# Mutating a nanobody against DsrE

The target is the sulfur reduction protein DsrE from Methanobacteriales.

Target sequence: MKSALIIIDRAPYGCENAFSGLYIVIACLNSSLDADVLLMEDGVYAAVADQVSEAIGYPNVEELTYLIFPEGSVFVHERSLKERGLEEEDLVEAAEIINDEELHEILSAKSETAILKI

Starting nanobody, numbered sequentially along the chain: EVQLLESGGGEVQPGGSLRLSCAASGFTFSDYLMSWYRQAPGKQREWVSTILATGRTAYAESVKGRFTISRDNAKNTLYLQMSSLRAEDTAVYYCAALEFDIEEGEPDEYWGQGTLVTVKP

Co-folded model of the target and the binder:
Amino acid sequence: MKSALIIIDRAPYGCENAFSGLYIVIACLNSSLDADVLLMEDGVYAAVADQVSEAIGYPNVEELTYLIFPEGSVFVHERSLKERGLEEEDLVEAAEIINDEELHEILSAKSETAILKI
Amino acid sequence: EVQLLESGGGEVQPGGSLRLSCAASGFTFSDYLMSWYRQAPGKQREWVSTILATGRTAYAESVKGRFTISRDNAKNTLYLQMSSLRAEDTAVYYCAALEFDIEEGEPDEYWGQGTLVTVKP
């Protein structure tokens, strides 16, 4: 295997859920393994910038995303954002918004990509 | 056998400073992502800071500008320099190392036993 995709679909409550998923991506990159994170469903809250995270009462993990970008990508599912009333301006600079077709392409990963759902 | 041993905790007055150390053994320290966590009584463990093998760092907002994470790869030791301490910094501080084995698909996490920091009112 030459790369990993970490999927986070739960909100960043406490240190054991979203932080663990972000840490896995960062640990992969630290070990020179290509890795990306995909935020979908409630996981999109991990990409919320400081001002918005304070306003909606979610923990701010923005600093961890800057340990991933630019070596790894931080993909954020567009439909999940729309369903939650979030827009691009609410997100960290590292976030790359993807639509349903792009999501399908990413999940149809090449044979050398490990997919982990956290 | 992996071991992480924290030290340097103690009592300190508000505004004071303290330096925590974490001695590591049983793995190639210079290759690992290292972190500090803390847990106040009756609360969930919370992330404090992370340092990569490359030296890149990140901090929780509550400690940014007051705490400095560092590592000495020659001594297999992780540090946390704490300054401008506040009562809300009172907690047991834990050292953590993280490795991901892609063939197993799960992270290997190693945790120390913790060292108590008490900031008196």

All structures and binding effects here are predictions, and experiments might show something different.

## L33R, R56W and I102F

The nanobody's L33, in CDR1, rests against target I26, while I102 in CDR3 meets target L33 and A114. In CDR2, R56 touches target L67, hydrogen-bonds to the Y66 backbone and forms a salt bridge with E71.

For binding to the target, these mutations are predicted to be detrimental. The variant has no reliable pose, though a buried charge at 33 or a lost salt bridge at 56 could be responsible. The starting design remains the parent.

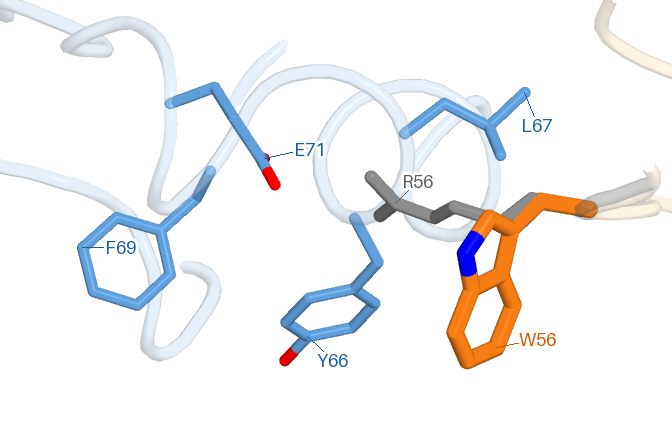
R56W overlaid on the parent's pose, with the old side chain gray, the new one orange, and target Y66, L67, F69 and E71 blue. Throughout, dashed lines are the polar contacts of just the one model drawn; only those that persist from model to model count as bonds in the text.

## A53S, T57S and Y59L

All three sit in CDR2. A53 hydrogen-bonds through its backbone to target N30, while T57 and Y59 only graze target L67 and E63, respectively.

According to the prediction, the trio makes the binder better at holding the target, and this variant becomes the parent. S53 keeps the backbone bond and adds a side-chain bond to N30. S57 and L59 stay peripheral, and framework R45 loses contact with target C15. The new hydroxyl is a plausible source of the gain, but it is not tested alone.

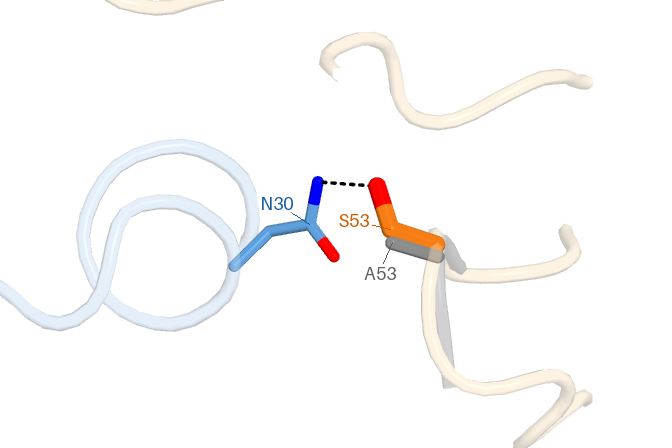
A53S beside target N30.

## S53P, A58Y and I102E

In the parent, S53 bonds to target N30, A58 in CDR2 lies against target E63 and L67, and I102 now touches target K2.

Introduced together, the mutations severely compromise predicted affinity, and no convincing complex emerges. Proline removes both the hydroxyl and the backbone NH, tyrosine may crowd the target helix, and glutamate adds a charge. Any of these could contribute.

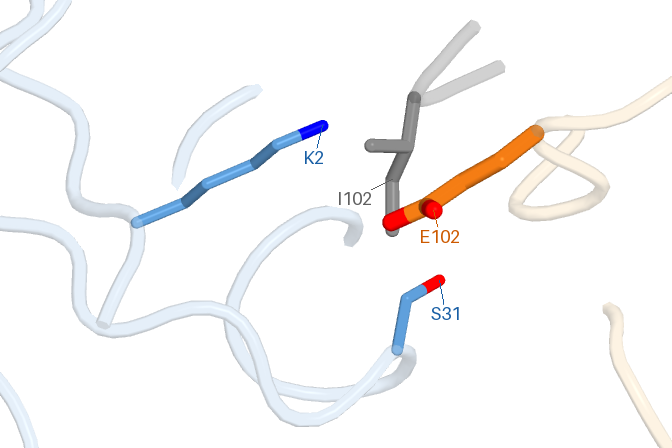
I102E overlaid on the parent's pose near target K2 and S31.

## Y32A, R56N and F100I

Y32 in CDR1 brushes target N30. R56 engages the target's Y66 and F69 backbones, L67 and E71, while F100 in CDR3 nestles among target I24, A27, C28 and L116.

When this variant is modeled, the complex is strongly destabilized and its geometry is uncertain. Asparagine probably cannot replace arginine's reach and charge, and isoleucine may cover less of the nonpolar patch than a phenyl ring does.

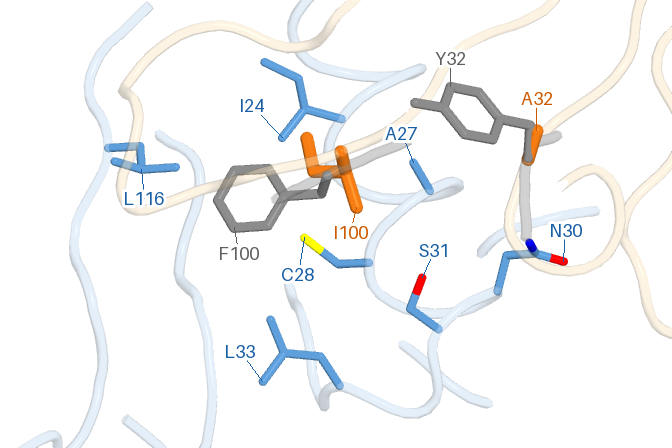
F100I and Y32A with target I24, A27, C28, N30 and L116.

## I102V and P107L

Both are in CDR3, where I102 contacts target K2 and P107 has no consistent partner.

The pair seems to diminish predicted affinity. L107 reaches target Y23 and I24, but V102 only skims target L33, and binder L98 loses contact with target A27. The new packing may not repay those losses, or the loop may miss proline's rigidity.

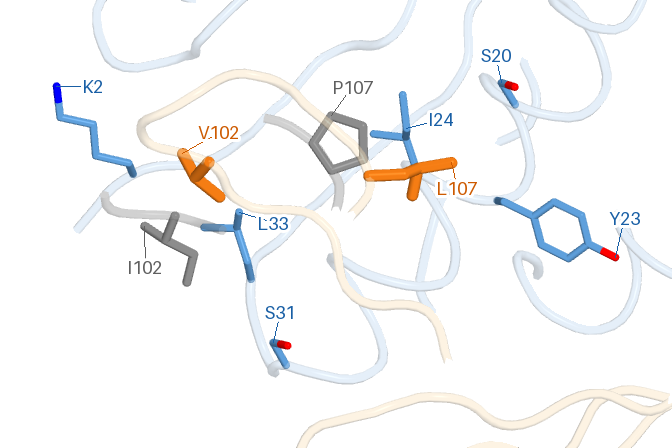
I102V and P107L with target K2, Y23, I24 and L33.

## S35T and L52N

S35 in CDR1 lightly touches target Y23, and L52 in CDR2 sits against target I26, N30 and L67.

For binding, the combination is computed to be highly detrimental, so the parent stays. Trading leucine for a polar amide might cost packing, but without a dependable pose the contacts cannot explain the result or assign it to either mutation.

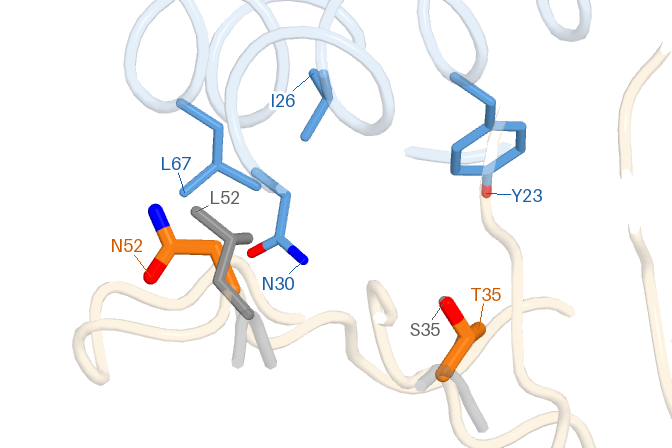
L52N and S35T among target Y23, I26, N30 and L67.

## S53V and A58Y

S53 offers its hydroxyl to target N30, and A58 places its methyl group against target E63 and L67.

According to the prediction, these mutations make the binder much worse at holding the target, with no settled pose. Both variants containing A58Y fare badly, which suggests crowding. Both also remove the S53 hydroxyl, however, so the causes remain entangled.

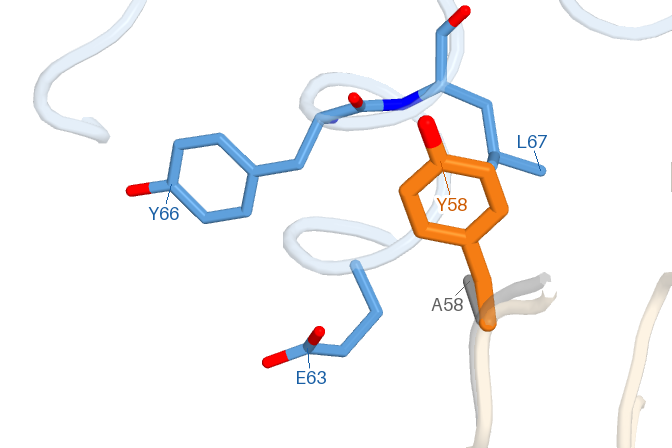
A58Y overlaid on the parent's pose beside target E63, Y66 and L67.

## S57T and F100Y

S57T restores the original threonine at a position that grazes target L67. F100Y adds a hydroxyl to the ring lying against target I24, A27, C28 and L116.

Introduced into the binder, the pair gives a lower predicted affinity. T57 stays marginal, Y100 keeps the ring's contacts except A27, and R56 loses its bond to the target's F69 backbone. This nonpolar patch may accommodate a hydroxyl poorly.

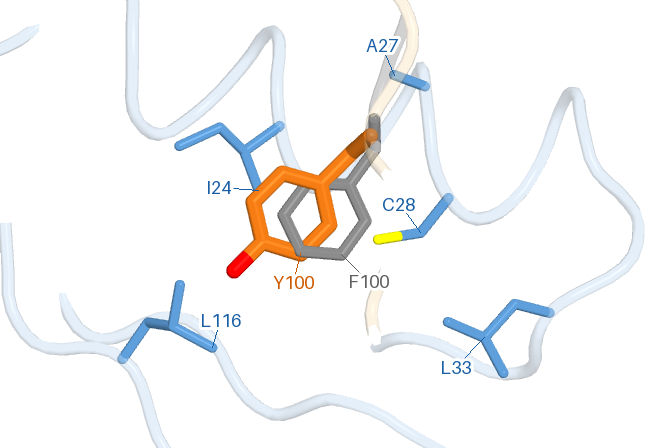
F100Y with target I24, A27, C28, L33 and L116.

## L33M and S35F

Binder L33 contacts target I26 and A27, and nearby S35 sits at the edge of target Y23.

When the two mutations are modeled, the complex is greatly destabilized, and the new contacts cannot be placed with confidence. Phenylalanine may be too large for serine's space, and flexible methionine may fit less snugly than leucine.

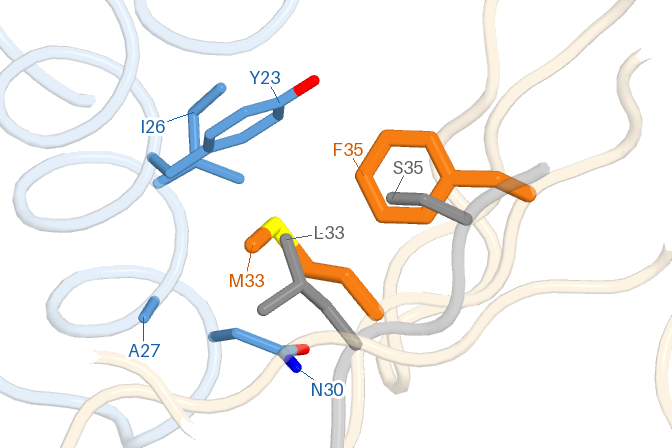
L33M and S35F facing target Y23, I26, A27 and N30.

## L52N and L98T

L52 lies against target I26, N30 and L67, while L98 in CDR3 touches target Y23 and A27.

Replacing both leucines seems to enhance affinity in the model, and the variant becomes the parent. T98 hydrogen-bonds to Y23 while still packing against it, and N52 only brushes N30 and L67. Elsewhere, A58 gains target L64, R56 leaves target L67, and binder E61 no longer sits near the like-charged target E63.

The bond to Y23 may drive the gain. L52N also appears in the much poorer variant with S35T, so its effect may depend on its neighbors.

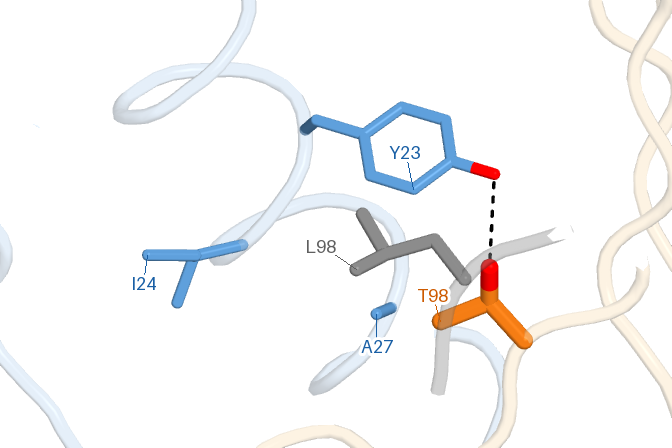
L98T beside target Y23, I24 and A27.

## S53V and T98L

S53 hydrogen-bonds to target N30, and T98 to target Y23. Both become nonpolar, with position 98 returning to leucine.

For binding to the target, the change is predicted to be very detrimental. No clear pose results, but neither replacement side chain can form a hydrogen bond, which suggests that at least one of these hydroxyls matters.

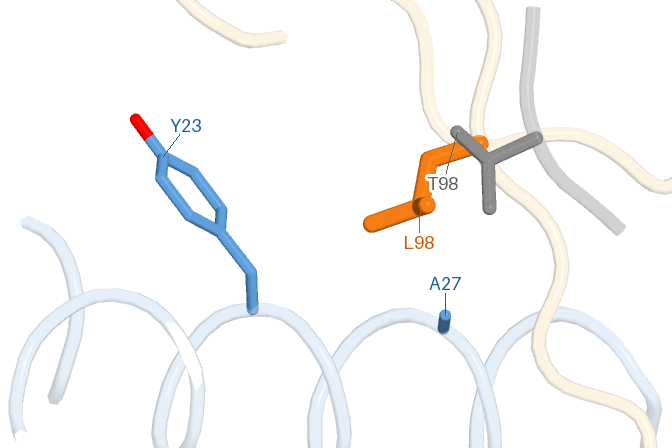
T98L with target Y23 and A27.

## L33W, A58I and E109I

Binder L33 fits against target Y23, I26 and A27, and A58 against target E63, L64 and L67. E109 in CDR3 just reaches target Y23.

The prediction has this variant holding the target far less well, in no well-defined orientation. Enlarging two residues that already sit against target helices could force the surfaces apart.

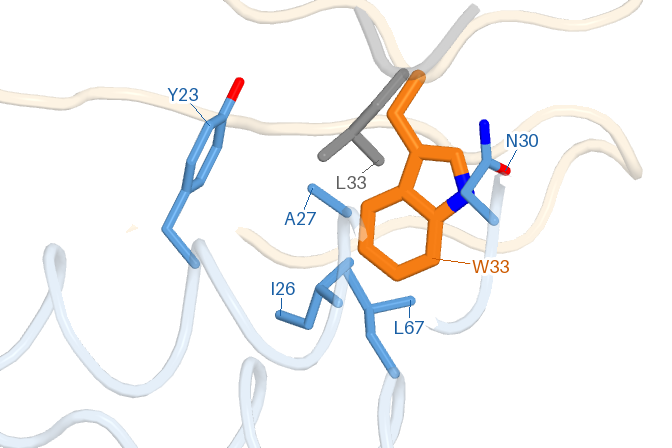
L33W overlaid on the parent's pose among target Y23, I26, A27, N30 and L67.

## S35T and P107E

In the current parent, S35 hydrogen-bonds to target Y23, while P107 makes no lasting contact.

Introduced into the binder, the pair improves predicted affinity and is carried forward. T35 keeps the bond and adds packing against Y23, probably through its extra methyl group. E107 only grazes target Y23 and I24, so its role is unclear.

The new parent contains both S35T and L52N, the pair that fares so poorly earlier. The presence of T98 or E107 apparently changes how they fit.

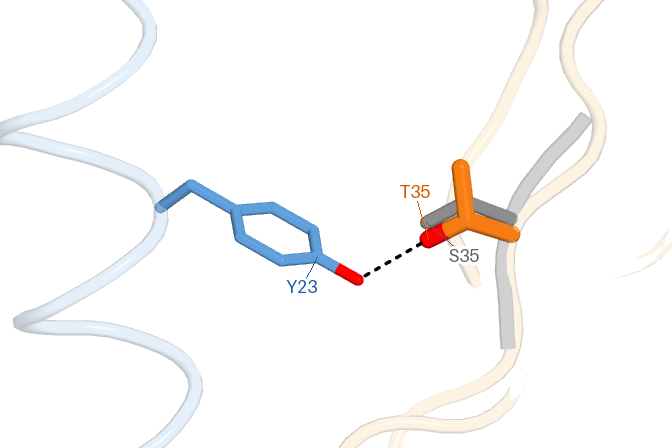
S35T next to target Y23.

## T35W, T50F and L59N

T35 bonds to and leans on target Y23. In CDR2, T50 touches target L67, and the L59 backbone hydrogen-bonds to target E63.

When these mutations are modeled, the complex is sharply destabilized and lacks a trustworthy pose. Two aromatic rings probably overfill the space left by the threonines. The effect of L59N is harder to judge, since asparagine could make the same backbone bond.

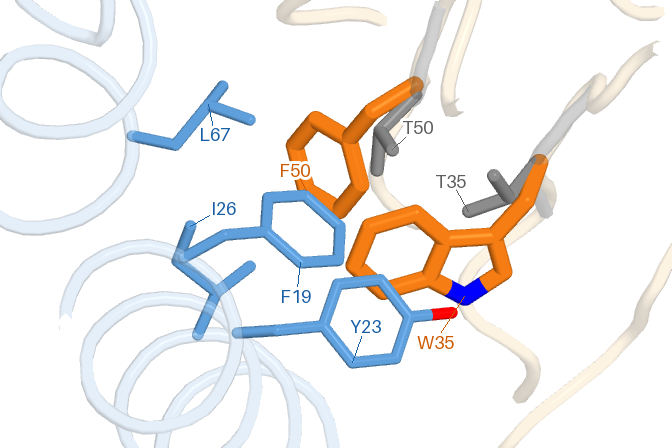
T35W and T50F overlaid on the parent's pose with target F19, Y23, I26 and L67.

## L33D, T98D and F100Y

Binder L33 contacts target Y23, I26, A27 and N30, and T98 bonds to Y23. F100 now rests on target A27, C28 and L33, with a backbone bond to target S31.

The trio seems to diminish predicted affinity greatly, leaving the binding mode unresolved. A likely cost is stripping water from two carboxylates to place them against an uncharged helix face.

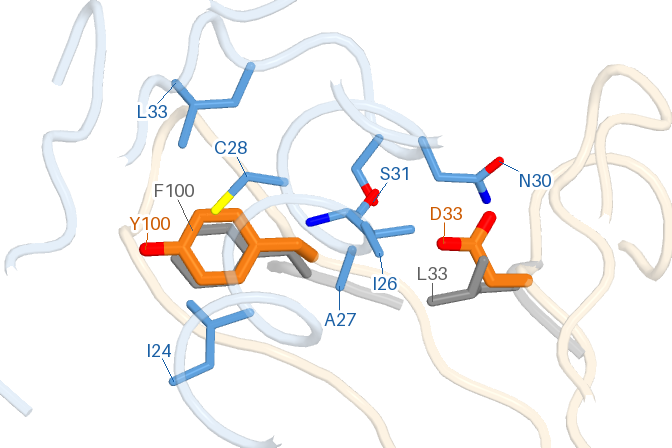
F100Y and L33D overlaid on the parent's pose near target I26, A27, C28, N30, S31 and L33.

## R56L and F100V

R56 bonds to the target's Y66 and F69 backbones and pairs with E71. F100 covers target A27, C28 and L33.

For binding, these mutations are expected to be strongly detrimental, and the model finds no secure pose. Leucine cannot make arginine's polar contacts and valine has less reach than phenylalanine, so the binder may lose its hold at both sites.

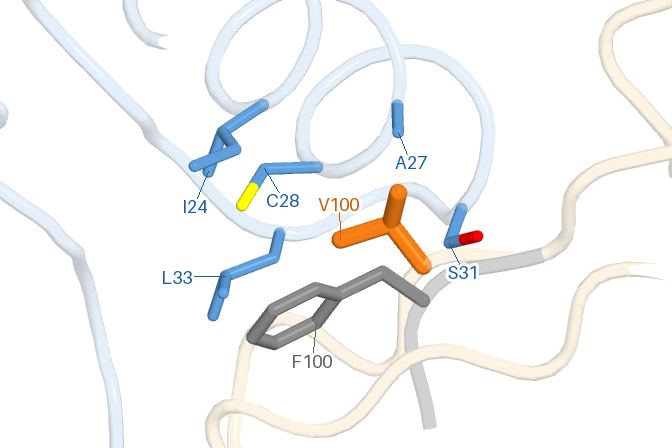
F100V overlaid on the parent's pose with target I24, A27, C28, S31 and L33.

## D31L, T35L and F100L

D31 in CDR1 bonds through its backbone to target N30. T35 engages target Y23, and F100 occupies the patch around target C28.

According to the prediction, the three leucines make the binder far worse at holding the target. With the pose uncertain, the lost T35 hydroxyl and F100 ring are reasonable suspects, though D31L may also contribute.

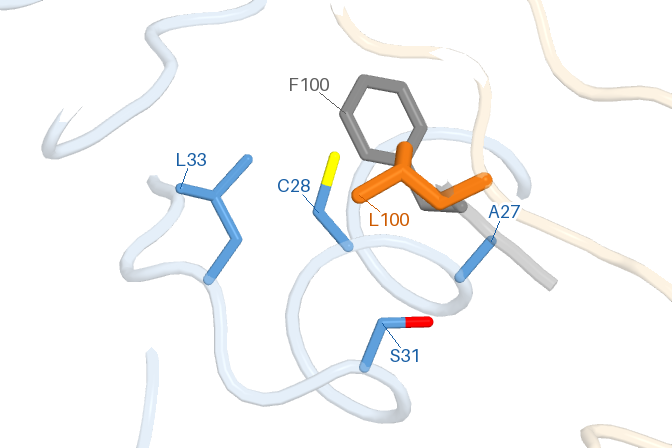
F100L overlaid on the parent's pose beside target A27, C28, S31 and L33.

## G105K and E109W

These CDR3 residues lie at the fringe of the interface, G105 near target M1 and E109 near target Y23.

Introduced into the binder, the mutations badly compromise computed affinity. W109 presses against Y23, and K105 skims target A114 and L116. Framework W47 gains a bond to Y23 and trades target F19 for P59, while F100 gains target L116. However, T35 loses its bond to Y23, and L59 its bond to target E63. The interface appears to shift, perhaps because of tryptophan's bulk or the loss of glycine's flexibility.

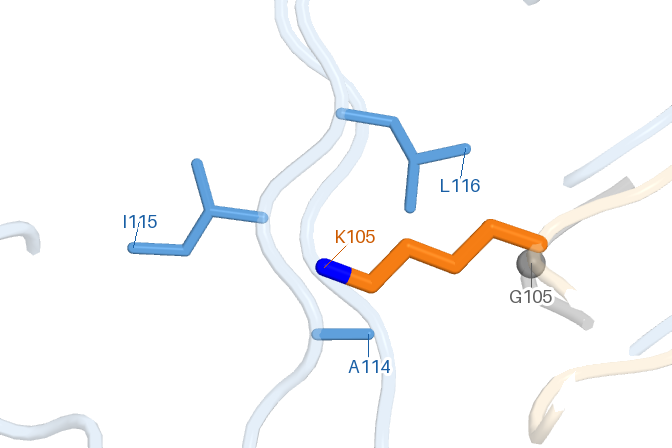
G105K, with the parent overlaid on the variant's pose, near target A114, I115 and L116.

## The final design and what DsrE wants

The best design carries S35T, L52N, A53S, T57S, Y59L, L98T and P107E. It is predicted to bind far better than the starting nanobody, with moderate confidence in the modeled interface.

Final sequence: EVQLLESGGGEVQPGGSLRLSCAASGFTFSDYLMTWYRQAPGKQREWVSTINSTGRSALAESVKGRFTISRDNAKNTLYLQMSSLRAEDTAVYYCAATEFDIEEGEEDEYWGQGTLVTVKP

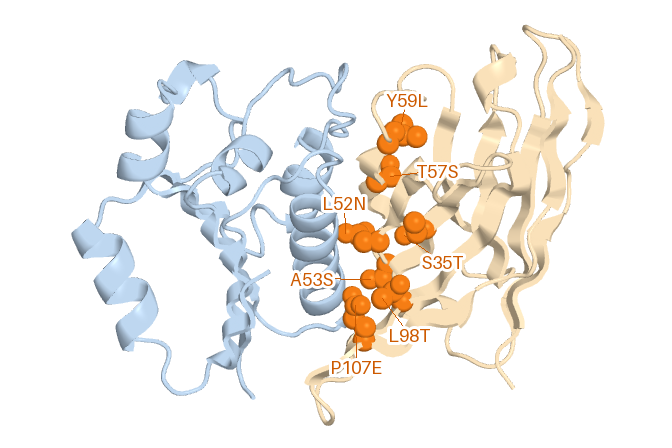
The final complex, with the target pale blue, the binder pale orange and the mutated side chains shown as orange spheres.

The predictions favor small hydroxyl-bearing residues facing the target helix that holds Y23 and N30. Binder T35 and T98 both hydrogen-bond to Y23 and pack against it, while S53 and the D31 backbone engage N30.

Around those bonds, they favor closely fitting nonpolar groups: leucine at binder position 33 against target I26 and A27, phenylalanine at 100 by target C28, and alanine at 58 against the helix bearing target E63 and L67. Framework Y37 and W47 cover target F19. Positive charges suit the acidic sites, with R56 pairing with target E71 and K64 with target E63.

The predictions argue against bulky replacements at binder positions 33, 35, 50 and 58, charges at 33 or 98, and giving up S53, R56 or F100. Because the mutations come in groups, these preferences are inferences, and a substitution that fares poorly in one parent may suit another.